# Shaping a nanobody against a helical surface

The nanobody in this study covered a helical surface of a PH domain-containing protein from Cellulophaga. One stretch of that surface was rich in glutamates, while another mixed basic and polar side chains with leucines, a glycine and a tyrosine.

Target sequence: MRTFNLTESDTTILLKKDKAEIENWIENLEFINTELEYFTEIETKILKDNSINQLIQTLKRGNTLKLGILYRCESNMSKIRECDSMQCDTYYLNNHEKNRTSYLEHMKLCYQLKTKIYDNLLKFKVT

Starting nanobody (VHH) sequence: DVQLVESGGGLVQPGGSLRLSCAASESISSSYQMAWYRQGPGEQRELVAVIFSDGSIKYADSVKGRFTISRDNAKNMVYLLMSNLRPEDTAVYYCNRNAARPWGQGTQVTVSS

Predicted complex (target, then binder):
Amino acid sequence: MRTFNLTESDTTILLKKDKAEIENWIENLEFINTELEYFTEIETKILKDNSINQLIQTLKRGNTLKLGILYRCESNMSKIRECDSMQCDTYYLNNHEKNRTSYLEHMKLCYQLKTKIYDNLLKFKVT
Amino acid sequence: DVQLVESGGGLVQPGGSLRLSCAASESISSSYQMAWYRQGPGEQRELVAVIFSDGSIKYADSVKGRFTISRDNAKNMVYLLMSNLRPEDTAVYYCNRNAARPWGQGTQVTVSS
Repeated sequence: MRTFNLTESDTTILLKKDKAEIENWIENLEFINTELEYFTEIETKILKDNSINQLIQTLKRGNTLKLGILYRCESNMSKIRECDSMQCDTYYLNNHEKNRTSYLEHMKLCYQLKTKIYDNLLKFKVT
Repeated sequence: DVQLVESGGGLVQPGGSLRLSCAASESISSSYQMAWYRQGPGEQRELVAVIFSDGSIKYADSVKGRFTISRDNAKNMVYLLMSNLRPEDTAVYYCNRNAARPWGQGTQVTVSS
């Protein structure tokens, strides 16, 4: 594992990369909302499985809440210019690492749902 | 294909009230979540309020206590009652089941003295 010692120059680069990463995460979660609507229709019209419906609703909730947090984080990134201490910079960098972990865990759940839907569709008999 | 059409926006003075409506072209089951979003000039889109499939509700901190989301499944309607409006509430407001693209046209709310 590679570790880095942060400097003010390095800190500025990391904050800029974190902003770009948040923007990318927002875009991905907005698309996942679109996918979740398709999955809702697949469950309603084809699979008709209440356990899959409940999982879809759980992930819709998580996706909505995660996206709300990320919109706020993106809005707050302009306020970093008012941050002129190492402790303040460290706060934003550490908060972003927590967001990354939370985002990645959410993405794993979304992948698991997608796999479950495909597995159930492959078992579905069409005549 | 459920079509969602926003209406009820307009020009209002600070401290005023507006009721936004979201009409669905087809029946909206209570098992679907419904949300209001807004985007101000030069701002990123913001979640304003959401009713989840289990009936629980969440508001953005900036509107909590001033806005009320509700739904009427018999009429295929979702509402946002906005009270004590402030200039910073000026935005295009969007109704969406879960922030899915594409977004509709929205309805403009302008709070200006």

All structures and outcomes were computed rather than measured, with each effect judged by comparing predicted interfaces. Every candidate was compared with the best design up to that point, called the parent sequence. Residues are numbered sequentially along each chain, not by an antibody scheme.

In the starting model, the binder's CDR1 and CDR2 loops lay mainly along target Gln57 to Leu65, and CDR3 reached target Glu30, Asn33 and Glu37.

## The loops around target Thr64 and Asn33

The first candidate, F52Y in CDR2, was predicted to weaken binding. Binder Phe52 had rested against target Arg61, Thr64 and Leu65, but the tyrosine version could not be placed reliably on the target. Tyrosine adds only a hydroxyl at the tip of the ring, so the site may have had little tolerance for the extra reach. The parent sequence was kept.

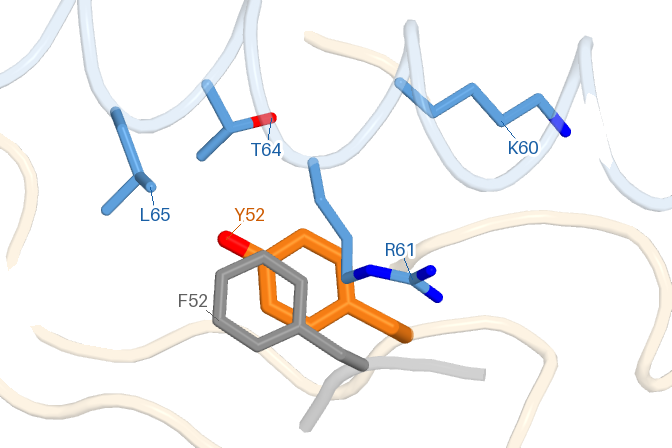
F52Y is shown with the old side chain in gray, the new one in orange, and target Lys60, Arg61, Thr64 and Leu65 in blue. These views use one predicted model apiece and draw its polar contacts as dashes; the description keeps to bonds found in a majority of the models.

Combining Q33F in CDR1 with A100L in CDR3 gave a predicted loss. Binder Gln33 had leaned on target Lys60 and hydrogen-bonded to Thr64, while binder Ala100 touched target Asn33. A phenylalanine side chain cannot make that hydrogen bond, which may have contributed. However, the modelled complex was uncertain and the effects could not be separated. Neither substitution was retained.

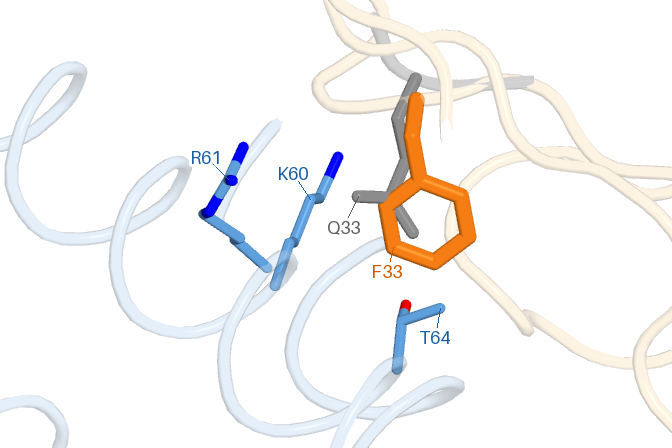
Q33F is overlaid on the parent's pose beside target Lys60, Arg61 and Thr64.

A candidate carrying Q33W and N98Q underperformed in silico and was dropped. In CDR3, binder Asn98 had nestled against target Asn33 and Glu37, hydrogen-bonding to both. Glutamine holds the same amide one carbon farther out, and tryptophan put a bulky ring in place of the CDR1 amide that bonded to target Thr64. Either change could have upset the polar contacts, but no dependable binding mode emerged to show which.

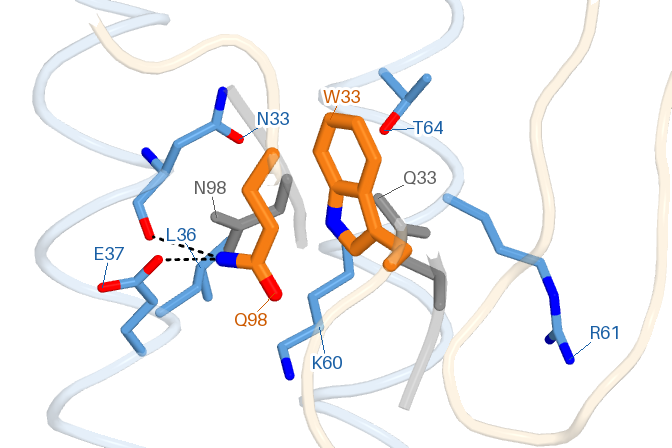
N98Q and Q33W appear with target Asn33, Leu36, Glu37, Lys60, Arg61 and Thr64.

## Along the helix from target Asn53 to Leu65

K58Q, at the end of CDR2, was predicted to be neutral. Lysine and glutamine both lay against target Leu65, suggesting that this contact did not require a positive charge. Elsewhere, binder Asn98 lost its packing against target Asn33 at no evident net cost. The parent sequence stayed as it was.

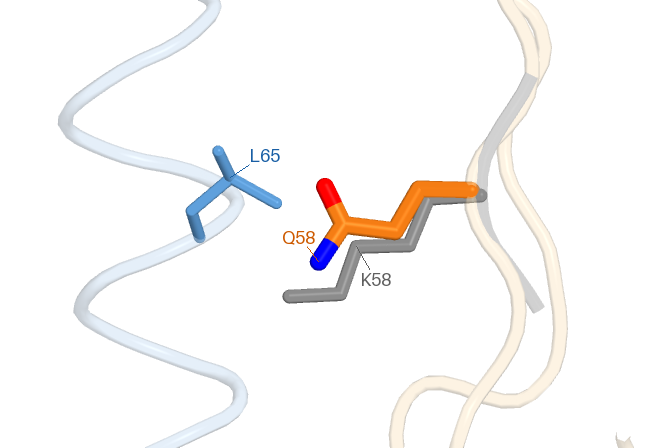
K58Q is shown next to target Leu65.

The CDR1 substitution S31N was predicted to be beneficial. Binder Ser31 had formed a backbone hydrogen bond with target Gln57. Asparagine preserved it, added a backbone bond to target Lys60, and bonded to target Asn53 through its side chain. The longer amide probably reached a partner that the serine hydroxyl could not. This candidate became the parent sequence.

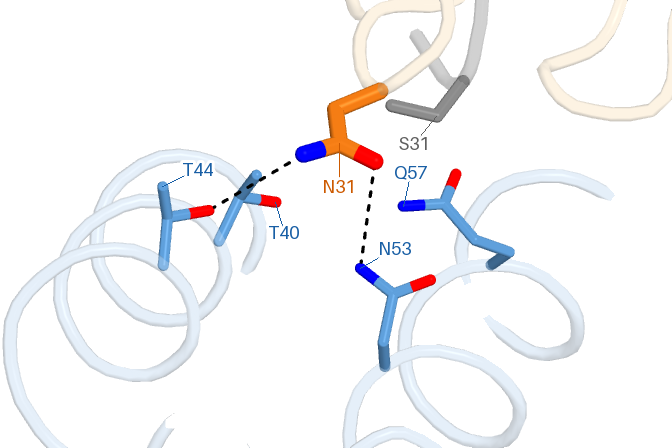
S31N is shown among target Thr40, Thr44, Asn53 and Gln57.

With F52Q, the nanobody was predicted to bind far worse. A long, flexible polar side chain replaced the ring that had covered target Arg61, Thr64 and Leu65, and the binder no longer had a well-defined position. Glutamine may have given up that packing without gaining anything in return in this background. Phe52 remained in the parent sequence.

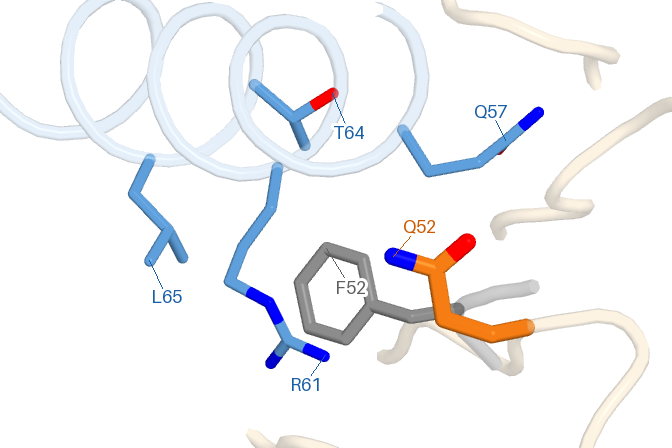
F52Q is superimposed on the parent's pose near target Gln57, Arg61, Thr64 and Leu65.

## The loops and framework between target Gln57 and Asn76

Together, Q33N, A99G and A100Q produced a predicted gain, and all three were carried forward. The shorter binder Asn33 still hydrogen-bonded to target Thr64, now also resting against it and bonding to the backbone of target Lys60. Binder Ala99 had made a backbone hydrogen bond to target Asn33, whereas Gly99 only grazed target Thr64, Leu67, Gly68 and Tyr71. Binder Gln100 kept alanine's contact with target Asn33, added a hydrogen bond to it, and extended to target Glu30.

The whole nanobody also shifted. Its framework Tyr37 met target Gly68, and its Gln44 met target Arg72 and Asn76. In exchange, binder Asn31 lost its bonds to target Asn53 and Gln57, and binder Tyr32 lost a bond to target Glu41. No single substitution could be credited with the gain.

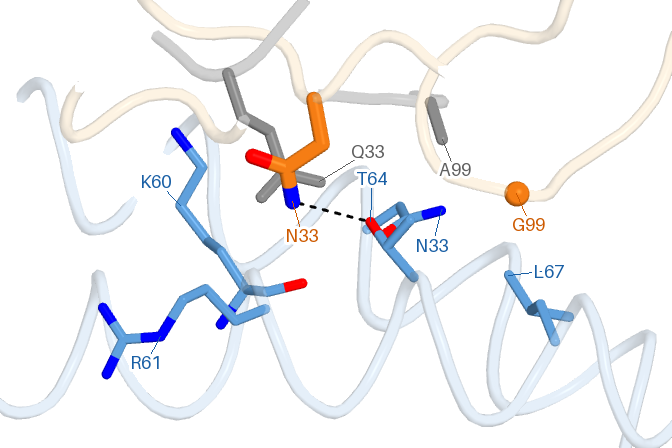
Q33N and A99G are drawn with target Asn33, Lys60, Arg61, Thr64 and Leu67.

The CDR2 pair S53T and K58D was predicted to strengthen binding, and both entered the parent sequence. Local contacts did not explain the result: binder Thr53 hydrogen-bonded to target Gln57 as serine had, and Asp58, like lysine, only brushed target Leu65. Farther away, binder Tyr37 gained contact with target Tyr71, binder Leu47 settled against target Gly68, and the backbone of binder Arg45 bonded to target Ser75. These framework contacts may have outweighed the loss of packing between binder Asn33 and target Thr64, and of hydrogen bonds from binder Arg101 to target Glu30 and Tyr71.

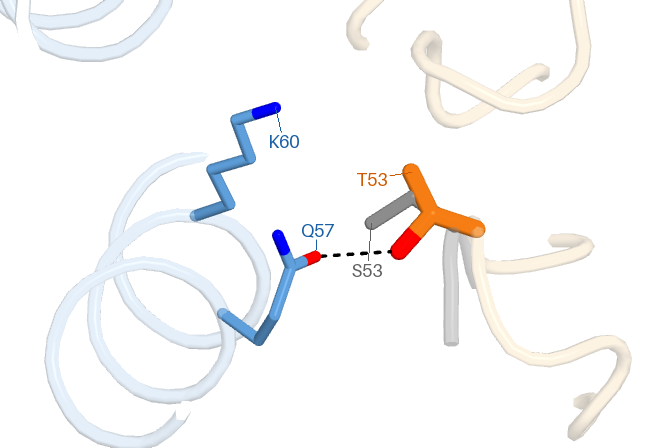
S53T is shown beside target Gln57 and Lys60.

## The centre of the site at target Thr64

G99N in CDR3 was predicted to be strongly deleterious. Where glycine had scarcely met the surface, asparagine pressed against target Thr64, Leu67 and Tyr71. It also hydrogen-bonded to the Thr64 backbone and, through its own backbone, to target Asn33 and Tyr71, while binder Phe52 gained contact with Thr64.

Other contacts gave way, however. Binder Asn33 lost its bond to the target Lys60 backbone, and target Thr64 lost both its packing with binder Val50 and its bond to the backbone of binder Asn98. The added side chain probably crowded a closely fitted region, a reminder that one residue's new contacts can come at its neighbours' expense. Gly99 was kept.

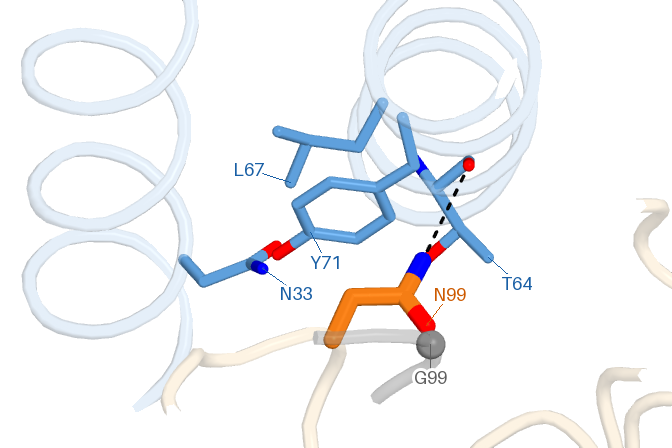
G99N is shown with target Asn33, Thr64, Leu67 and Tyr71.

The binder substitution N33D brought a large predicted loss and was discarded. The asparagine had hydrogen-bonded to target Thr64 and the Lys60 backbone, whereas aspartate yielded no trustworthy complex. The two side chains are almost the same size, but aspartate is charged and cannot donate a hydrogen bond to a backbone carbonyl. The position therefore seemed to need a neutral donor.

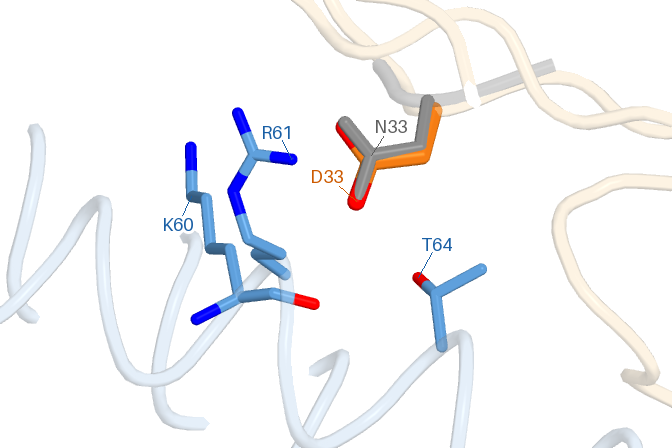
N33D is laid onto the parent's pose beside target Lys60, Arg61 and Thr64.

## CDR2 at target Arg61 and CDR3 at target Asn33

When F52D was paired with N98Y, the candidate underperformed badly in silico and was not retained. Binder Phe52 had contacted target Arg61 and Leu65, and binder Asn98 had sat against target Asn33 while making backbone hydrogen bonds to it and to Thr64. An aspartate near an arginine might form a salt bridge, but the model was too uncertain to support one. The new charge, the bulky tyrosine or both could have been responsible.

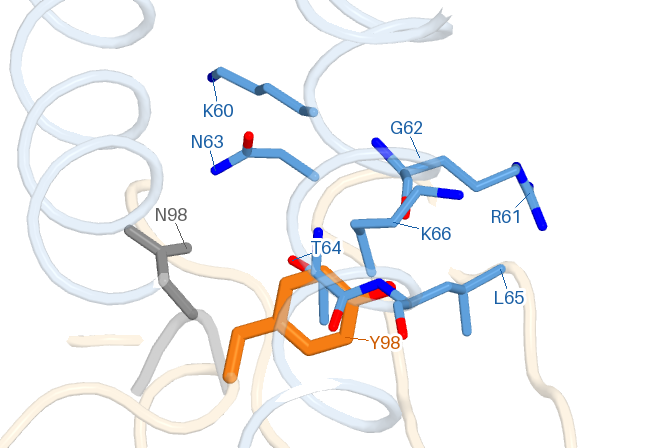
N98Y is overlaid on the parent's pose, with target residues Lys60 through Lys66 drawn.

The F52N candidate outperformed the parent sequence in silico and replaced it. Binder Asn52 stayed against target Arg61 but no longer touched Leu65. Binder Asp58 now settled on that leucine and formed a salt bridge with Arg61, and the backbone of binder Asp54 bonded to target Gln57. Binder Ser56 lost its bond to target Arg61, and binder Gln100 its packing against target Asn33.

A compact side chain may have let Asp58 take over from the ring. The longer glutamine had been tried before Asp58 was present and before the nanobody shifted, so either length or background could explain why the two amides fared so differently.

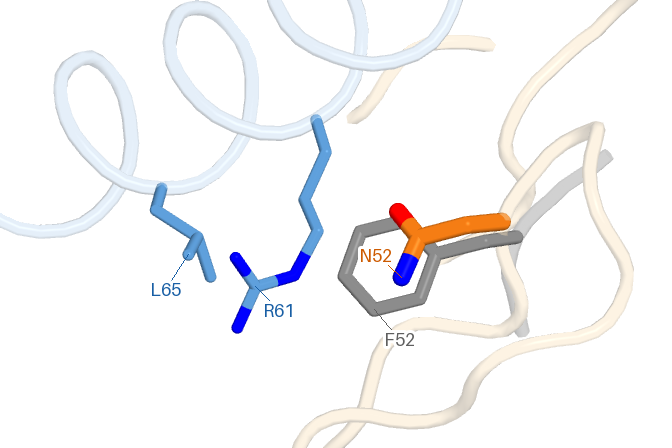
F52N is shown next to target Arg61 and Leu65.

A candidate with N52Y, T53G and Q100L was predicted to bind much worse, leaving the parent sequence unchanged. It put a large ring beside target Arg61 and removed the threonine that had bonded to target Gln57. It also replaced binder Gln100, which had touched target Glu30 and Tyr71 and bonded to target Asn33, with a nonpolar side chain. Lost hydrogen bonds and added bulk were both plausible causes, but the binding geometry was unresolved.

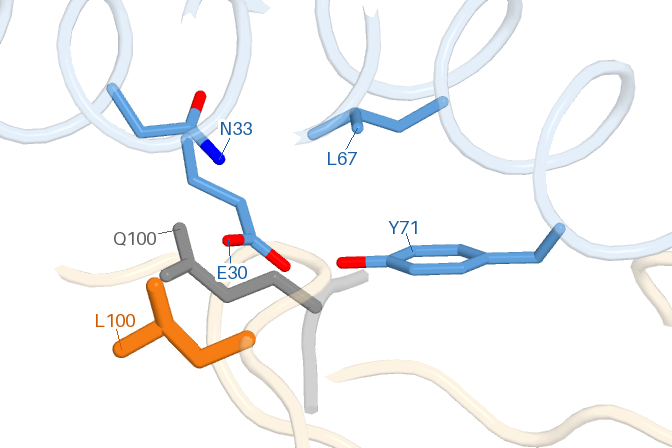
Q100L is drawn among target Glu30, Asn33, Leu67 and Tyr71.

On its own, N98F was predicted to weaken binding greatly. Binder Asn98 had fitted against target Asn33, with its backbone bonded to that residue and to target Thr64. Phenylalanine gave no reliable placement, perhaps because a ring prevented so close an approach. That reading agreed with the losses for the larger glutamine and tyrosine here, although both had come with other substitutions. Asn98 was retained.

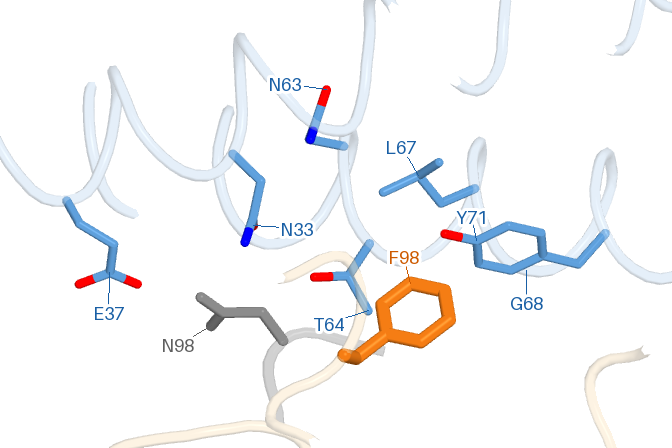
N98F is shown with nearby target residues including Asn33, Glu37, Thr64, Leu67 and Tyr71.

## The charged patches at target Glu30 and Lys60

D54T together with R101L was predicted to be highly deleterious, and neither was kept. Binder Asp54 had bonded to target Gln57 through its backbone. Binder Arg101 had formed salt bridges with target Glu30 and Glu74, lain against Glu30 and Tyr71, and made a backbone bond to that tyrosine. Leucine cannot pair with glutamates, which made lost charge complementarity a likely cause. With no credible model of the complex and no separate test, a role for D54T could not be excluded.

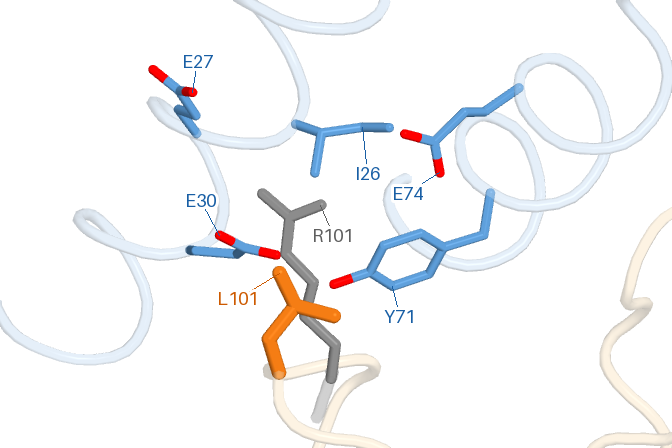
R101L is superimposed on the parent's pose near target Ile26, Glu27, Glu30, Tyr71 and Glu74.

In CDR1, N33H gave a predicted loss and was not adopted. Histidine lay against target Lys60 and Arg61 but lacked asparagine's hydrogen bonds to Thr64 and the Lys60 backbone. Backbone bonds from binder Asn31, Asp54 and Asn98 to target Lys60, Gln57 and Thr64, respectively, also disappeared. The larger ring may have loosened the fit of all three loops.

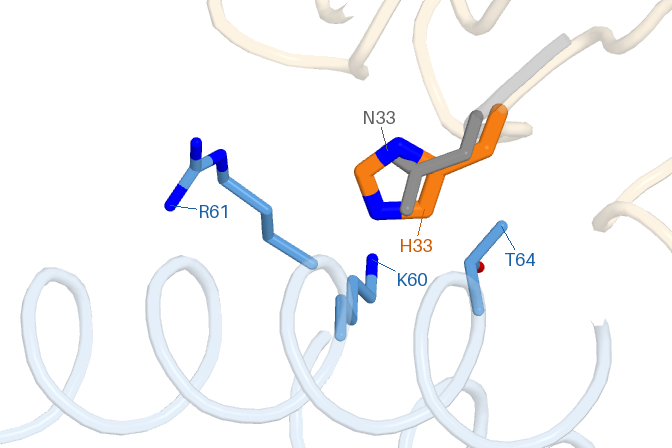
N33H is shown beside target Lys60, Arg61 and Thr64.

## The interface as a whole

The best design was the F52N candidate, which carried S31N, Q33N, F52N, S53T, K58D, A99G and A100Q. It was predicted to bind far better than the starting nanobody, and its interface was modelled with confidence.

Final sequence: DVQLVESGGGLVQPGGSLRLSCAASESISSNYNMAWYRQGPGEQRELVAVINTDGSIDYADSVKGRFTISRDNAKNMVYLLMSNLRPEDTAVYYCNRNGQRPWGQGTQVTVSS

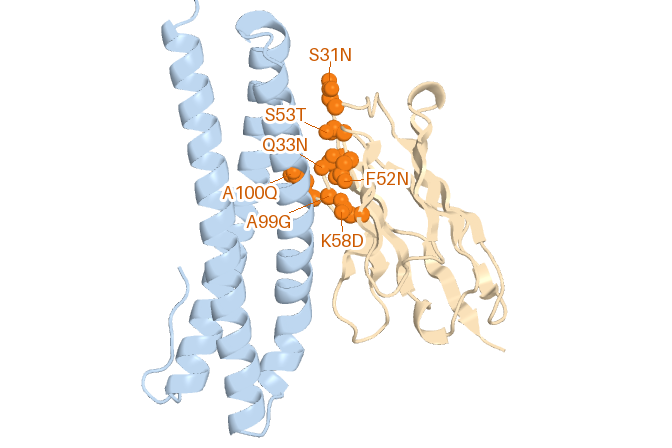
The final complex shows the target in pale blue and the binder in pale orange, with side chains that differ from the start as orange spheres.

The predictions favoured compact residues facing the target helix from Gln57 to Tyr71. Single substitutions gave the clearest support to asparagine at binder positions 33 and 98, and to glycine at 99. Asparagine was also preferred at 31, although its initial side-chain bond did not persist, and at 52 in a background where Asp58 could pair with target Arg61.

Around this centre, the favoured design offered polar Thr53 to target Gln57, Gln100 to target Asn33, and positively charged Arg101 to target Glu30 and Glu74, though these positions were varied only in combinations. Framework Tyr37, Gln44, Arg45, Leu47 and Trp103 extended the interface along target Leu65 to Asn76.

The predictions disfavoured rings at binder positions 33 and 98, a negative charge at 33, asparagine's added bulk at 99, and tyrosine or glutamine at 52 in the backgrounds tried. They also cautioned against removing the charge at 101. Overall, they favoured small polar side chains that let the loop backbones approach closely enough to hydrogen-bond with the target.